The starting design was a 118-residue nanobody set against a CVNH domain-containing protein from Rhodobacterales, lying across several of its strands and their adjoining loops.

Target sequence: MFRLSFALLALLSFPALADVWTFNTPSGNIECSVGEGFDGSDIICSIFKRSGPSSVPQMAGCPLNRGIKVEMLHHGYVSMTCLAAGERGYGGQSVAEYGVTGNFSGITCHSSTKGLDCRNQDGHGFFLSRAVQNAW

Starting nanobody: EVQLQASGGGLVQPGGSLRLSCAASGIISDIYLMSWYRQAPGKQREVVATILSDGFIHYQDSVEGRFTISRDMAKNTVYLQMNSLKPEDTAVYFCNARSIGPSPEKYWGQGTQVTVSS

The two are predicted to dock like this:
Amino acid sequence: MFRLSFALLALLSFPALADVWTFNTPSGNIECSVGEGFDGSDIICSIFKRSGPSSVPQMAGCPLNRGIKVEMLHHGYVSMTCLAAGERGYGGQSVAEYGVTGNFSGITCHSSTKGLDCRNQDGHGFFLSRAVQNAW
Amino acid sequence: EVQLQASGGGLVQPGGSLRLSCAASGIISDIYLMSWYRQAPGKQREVVATILSDGFIHYQDSVEGRFTISRDMAKNTVYLQMNSLKPEDTAVYFCNARSIGPSPEKYWGQGTQVTVSS
Repeated sequence: MFRLSFALLALLSFPALADVWTFNTPSGNIECSVGEGFDGSDIICSIFKRSGPSSVPQMAGCPLNRGIKVEMLHHGYVSMTCLAAGERGYGGQSVAEYGVTGNFSGITCHSSTKGLDCRNQDGHGFFLSRAVQNAW
Repeated sequence: EVQLQASGGGLVQPGGSLRLSCAASGIISDIYLMSWYRQAPGKQREVVATILSDGFIHYQDSVEGRFTISRDMAKNTVYLQMNSLKPEDTAVYFCNARSIGPSPEKYWGQGTQVTVSS
């Protein structure tokens, strides 16, 4: 008779429900909140300090002294918007150390000294660094 | 715990319309997005429409042009107007909300049945 049933049931009933993750890049300049779900994930990131402009045409009116917010769904949506003055990020207690890759059910992010690179299942994505903010 | 409840489902003929609504049992602070999902018998649950707090809207390709998501910000209520309904739209429809902030969460609710049949 095996007595492992409780541990196995807990694993099978995964708290896919407890699926909001928050993290910062090591410098704290980029803050992210991820809503992970097996049937649909989302990510919102903010970059606060920029030394170069975004290459995204919609951001042409965003002055360099304003941050940028990026939103992405696991399918079909990537958008950048100019942060309002004083708008806060939604980072958390975790740090995405350089060299680490996070997988969030259809969203993949890689943290490096070059910046934060995130992609969705459709091959859309964004890259955030002080020098450049791209989305595709 | 706060839960969402979808309502407004029913039986309708092909080409008909339904309006779903989704309300919370309590107050949810700092809602970032709300979504409609559906699950047909024997199929995986799929996202149908999403509305973000800044007003951005995304639709699944199969419903774009026929379904309209909207939100009443004062009531934290999301709606799905479904027009030109087809038999393949038959499913249980669910709503979901995601908050942001220091203690962010996802909120799920009970579904409402939509049946499109003669």

Residues are numbered sequentially along each chain, without an antibody numbering scheme. From CDR3, R98 formed a salt bridge with target D42 and hydrogen bonds with S33. CDR1 rested on target D42, I44 and E71, and CDR2 on E71, L73 and Y77, while the framework met the loop holding F38 and D39. All structures and effects on binding were computed from structure predictions, and none was measured. Each variant was compared with its template, the best design up to that point.

## P104→M

The first variant replaced CDR3's P104, which lay against target V20, with methionine. Predicted affinity decreased sharply, and the change was discarded. No reliable pose emerged, perhaps because the rigid proline had helped to shape the loop.

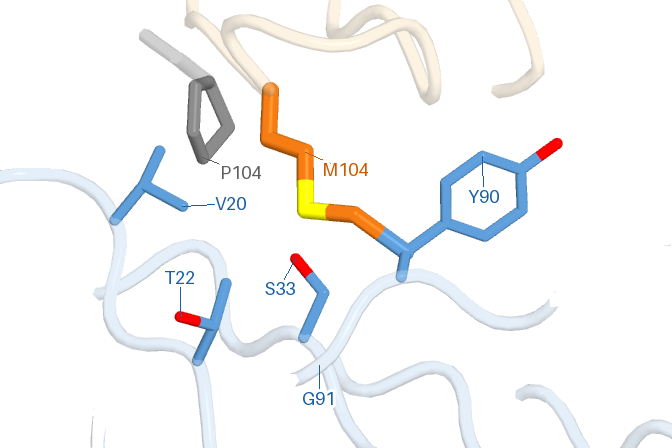
P104→M beside target V20, T22 and S33, with the old side chain in gray, the new one in orange and target residues in blue. Each close-up shows one of several predicted models, with close polar atoms joined by dashes; some don't hold up in repeat predictions, and the text doesn't count them.

## F56→I and S99→T

In CDR2, F56 leaned on target Y77, whereas CDR3's S99 had no lasting contact. Changing both was predicted to be neutral, so the template stood. I56 met target S79 instead, and T99 grazed V20. Contacts gained elsewhere may have offset those lost by the framework's Y37 and R45.

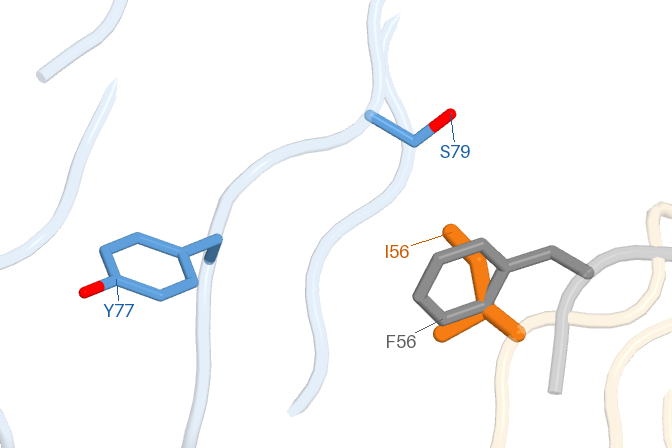
F56→I with target Y77 and S79.

## I31→F and R98→L

This variant changed CDR1's I31, which had no steady partner, and R98, which bonded to target S33 and D42 and lay along V20 and G35. The pair was predicted to be highly deleterious and was dropped. The nanobody could not be placed with confidence. Leucine's inability to make arginine's polar bonds was a plausible cause, although I31→F may have contributed.

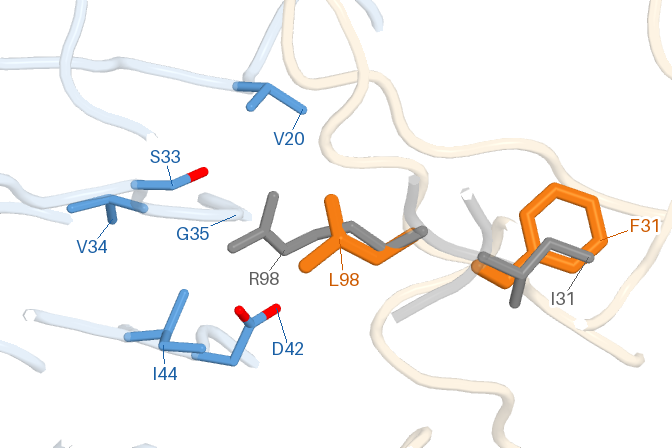
R98→L and I31→F laid onto the template's pose, with target V20, S33, G35 and D42.

## G101→V

G101 in CDR3 only brushed target Y90. Valine here was predicted to impair binding and was not kept. It found no steady contact, and the pose shifted, costing R98 its packing against target D42. The loop may have needed a backbone conformation that suits glycine better than a branched residue.

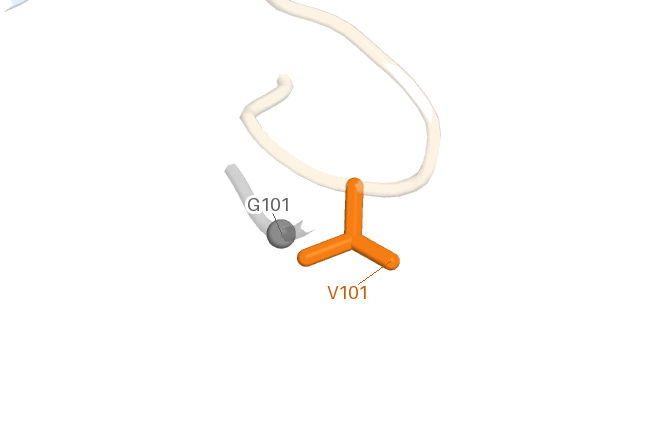
G101→V, with the template laid onto the new pose and no target residue near enough to be drawn.

## L33→P and R98→W

Both nanobody residues touched target D42, with R98 also bonding to S33. Their replacement was predicted to be very harmful, leaving the template unchanged. No trustworthy pose was obtained. Tryptophan cannot form the salt bridge and proline could have distorted CDR1, so either might have been responsible.

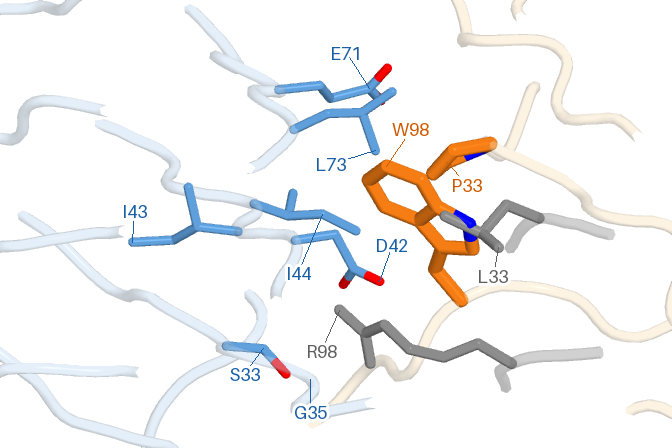
R98→W and L33→P among target S33, D42, I44 and E71.

## Y32→N

The ring of CDR1's Y32 rested on target I44 and E71. Asparagine was predicted to be beneficial, and this variant became the template. In a shifted pose, N32 still touched I44 and hydrogen-bonded to target K69. The nanobody's S53 gained hydrogen bonds to target E71, while its D54 no longer sat near that like charge. The smaller side chain probably allowed a better polar fit around E71.

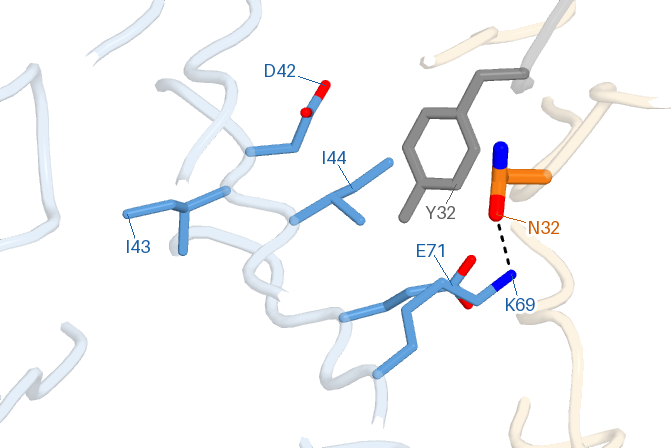
Y32→N with target I44, K69 and E71.

## T50→K and S53→P

Within CDR2, T50 contacted target L73, and S53 held E71 through both backbone and side chain. With lysine and proline in their places, predicted affinity decreased steeply, and neither was retained. The pose was uncertain. Proline lacks both serine's hydroxyl and its backbone NH, and a charged lysine may have been ill suited to L73.

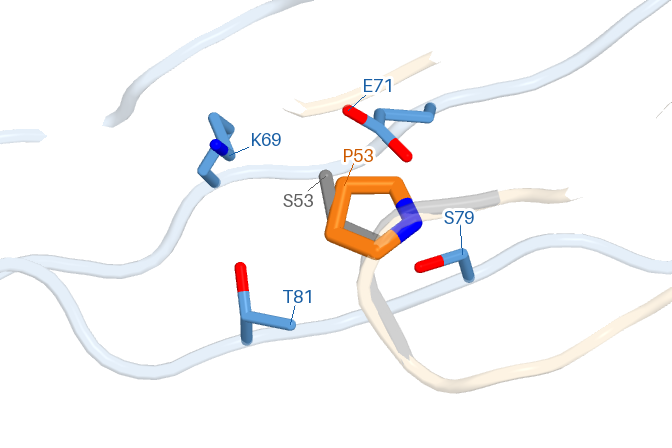
S53→P laid onto the template's pose, near target K69, E71, S79 and T81.

## D30→R and E105→R

Arginine replaced CDR1's D30, which had no regular contact, and CDR3's E105, which skimmed target V20. Together the changes were predicted to improve binding, and both were carried forward. R30 formed a salt bridge with target E87 and both packed against and hydrogen-bonded to Y90, while R105 only brushed D19 and V20. Reversing these charges probably suited the acidic surface, though neither change was tested alone.

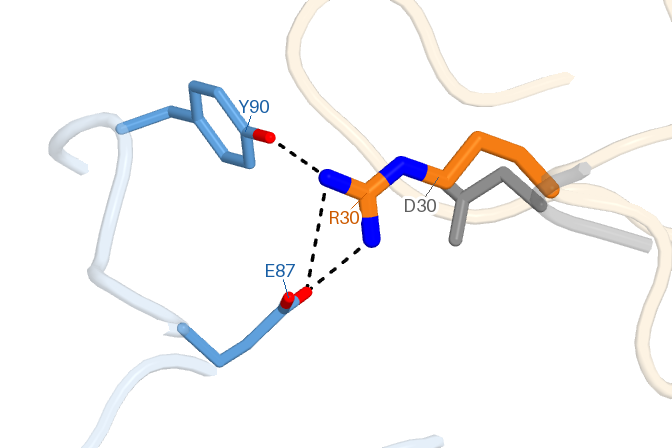
D30→R with target E87 and Y90.

## F56→L and S99→T

The nanobody's F56 now spanned target Y77, V78 and S79, and its S99 still lacked a steady partner. This pair was predicted to be helpful and entered the template. L56 kept Y77 and S79, T99 made no lasting contact, and framework Q44 reached target F38, although R30 lost its packing on Y90. Because S99→T had also appeared in the neutral variant with isoleucine, leucine may have made the difference, but the templates differed and the contacts gave no clear explanation.

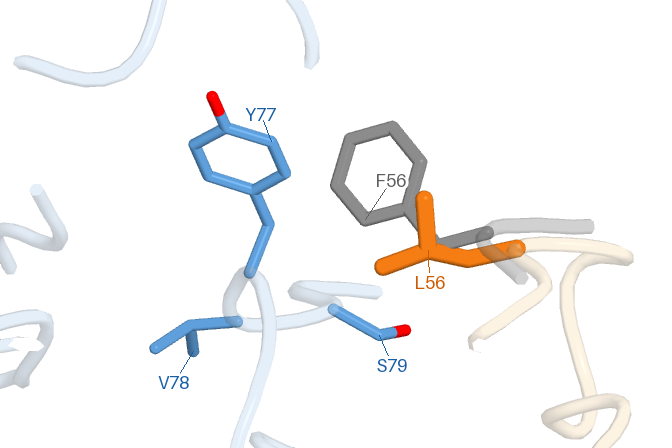
F56→L against target Y77, V78 and S79.

## L33→I and S53→T

These conservative changes involved CDR1's L33, seated on target D42, I44 and E71, and CDR2's S53, bonded to E71. They were predicted to be harmless but brought no clear gain, and were not adopted. I33 exchanged E71 for target L73, while T53 preserved serine's hydrogen bonds. Retaining an aliphatic side chain and a hydroxyl probably explained the tolerance.

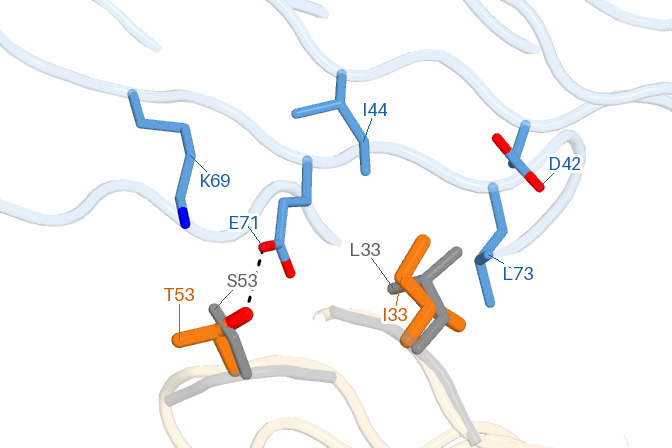
L33→I and S53→T with target D42, I44, E71 and L73.

## S53→K and I100→V

Here S53, the partner of target E71, was changed alongside CDR3's I100, which lay on target I44. The variant was predicted to impair binding severely and was set aside. Despite its opposite charge, K53 did not engage E71, and V100 scarcely reached I44. N32 also lost its hold on target I44 and K69. Lysine may have been too long for this polar network, although the shorter valine could also have loosened the packing.

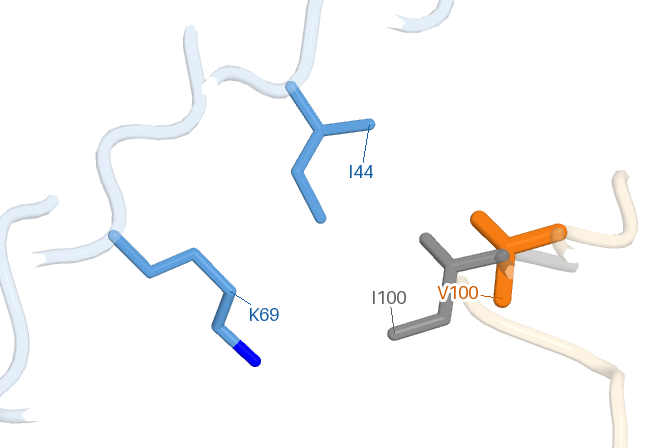
I100→V near target I44 and K69.

## R98→V and G101→V

In CDR3, R98 bonded to target S33 and D42 and touched V20 and I44, while G101 grazed Y90. Valine at both positions was predicted to be strongly deleterious, and the template was kept. No dependable pose resulted. G101→V had already been unfavorable alone, and removing arginine's bonds probably added to the cost.

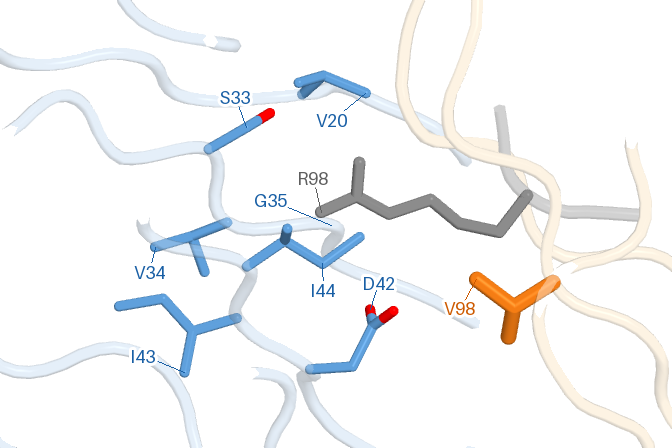
R98→V with target V20, S33, D42 and I44.

## S53→K and L56→M

Both changes fell in CDR2, where S53 bonded to target E71 and L56 rested on Y77 and S79. A large decrease in predicted affinity ruled the variant out. Its placement was too uncertain to interpret. The recurrence of lysine pointed toward position 53, without excluding a role for methionine.

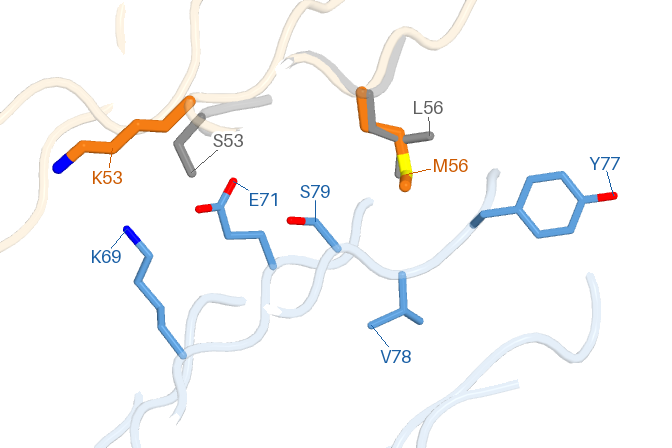
L56→M and S53→K laid onto the template's pose, with target E71, Y77 and S79.

## L52→N and R105→H

CDR2's L52 covered target E71, L73 and S79, whereas CDR3's R105 lightly touched D19 and V20. The changes were predicted to be markedly harmful and were rejected. N52 hydrogen-bonded to target E71 and Y77, and H105 to D19, but position 52 no longer packed on L73 or S79, and N32 lost its bond to target K69. The new bonds apparently could not compensate for the lost packing or positive charge.

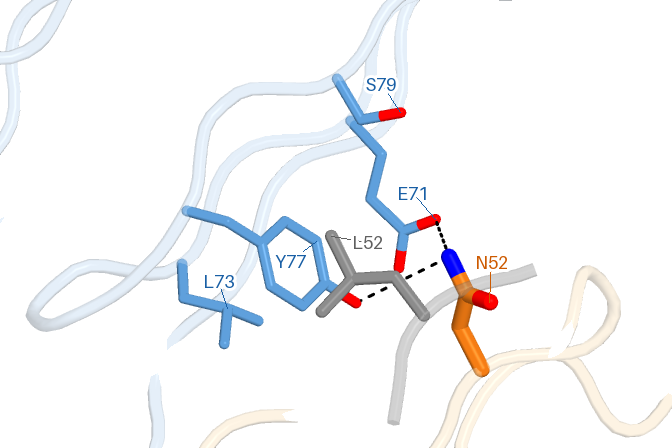
L52→N with target E71, L73, Y77 and S79.

## L33→A and L56→P

The nanobody's L33 sat against target D42, I44 and E71, and its L56 against Y77 and S79. Replacing both leucines was predicted to impair binding greatly, so the template remained. No convincing pose was found. Alanine may have left a gap, and proline may have strained CDR2.

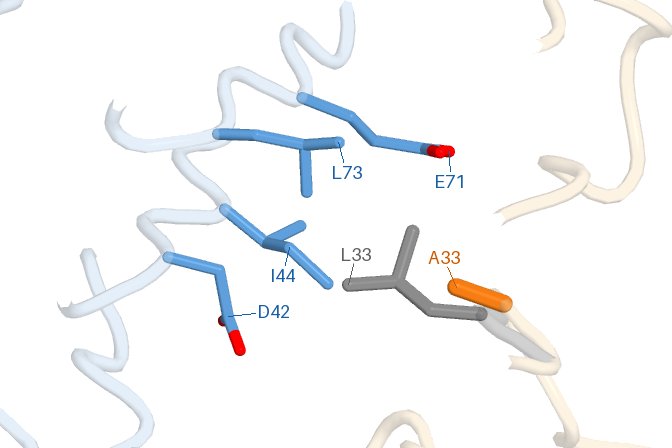
L33→A laid onto the template's pose, with target D42, I44, E71 and L73.

## The resulting design

The best design combined D30→R, Y32→N, F56→L, S99→T and E105→R. Its interface was confidently modelled, and its predicted binding was far better than that of the start.

Final nanobody: EVQLQASGGGLVQPGGSLRLSCAASGIISRINLMSWYRQAPGKQREVVATILSDGLIHYQDSVEGRFTISRDMAKNTVYLQMNSLKPEDTAVYFCNARTIGPSPRKYWGQGTQVTVSS

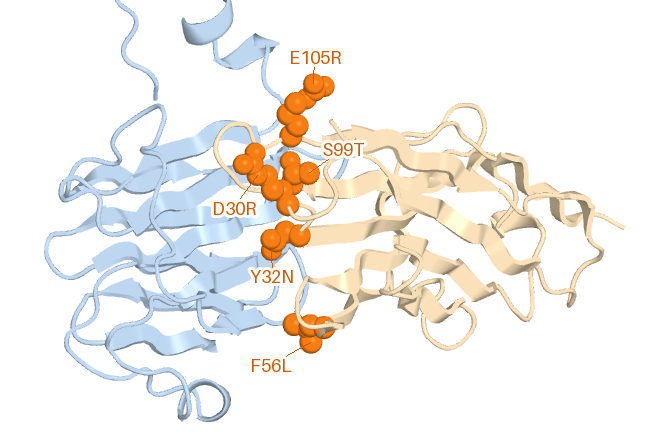
The whole final complex, with the target in pale blue, the nanobody in pale orange and side chains differing from the start as orange spheres.

The predictions favored a binder that paired with the charged residues on the target's strands while covering the hydrophobic ones between them. This meant arginine at nanobody position 98 for target D42 and S33, asparagine at 32 for K69 and E71, and a small hydroxyl side chain, serine or threonine, at 53 for E71. Aliphatic residues supplied the packing: leucine or isoleucine at 33 and isoleucine at 100 on target I44, and leucines at 52 and 56 across L73, Y77 and S79. Arginines were jointly preferred to acidic residues at the nanobody's peripheral positions 30 and 105.

Single changes argued for keeping G101 and P104, probably for the shape of CDR3. Paired changes, whose individual effects remained unresolved, argued against replacing R98 with a hydrophobic residue, putting lysine at 50 or 53, introducing proline at 33, 53 or 56, and making the packing residues much smaller or polar.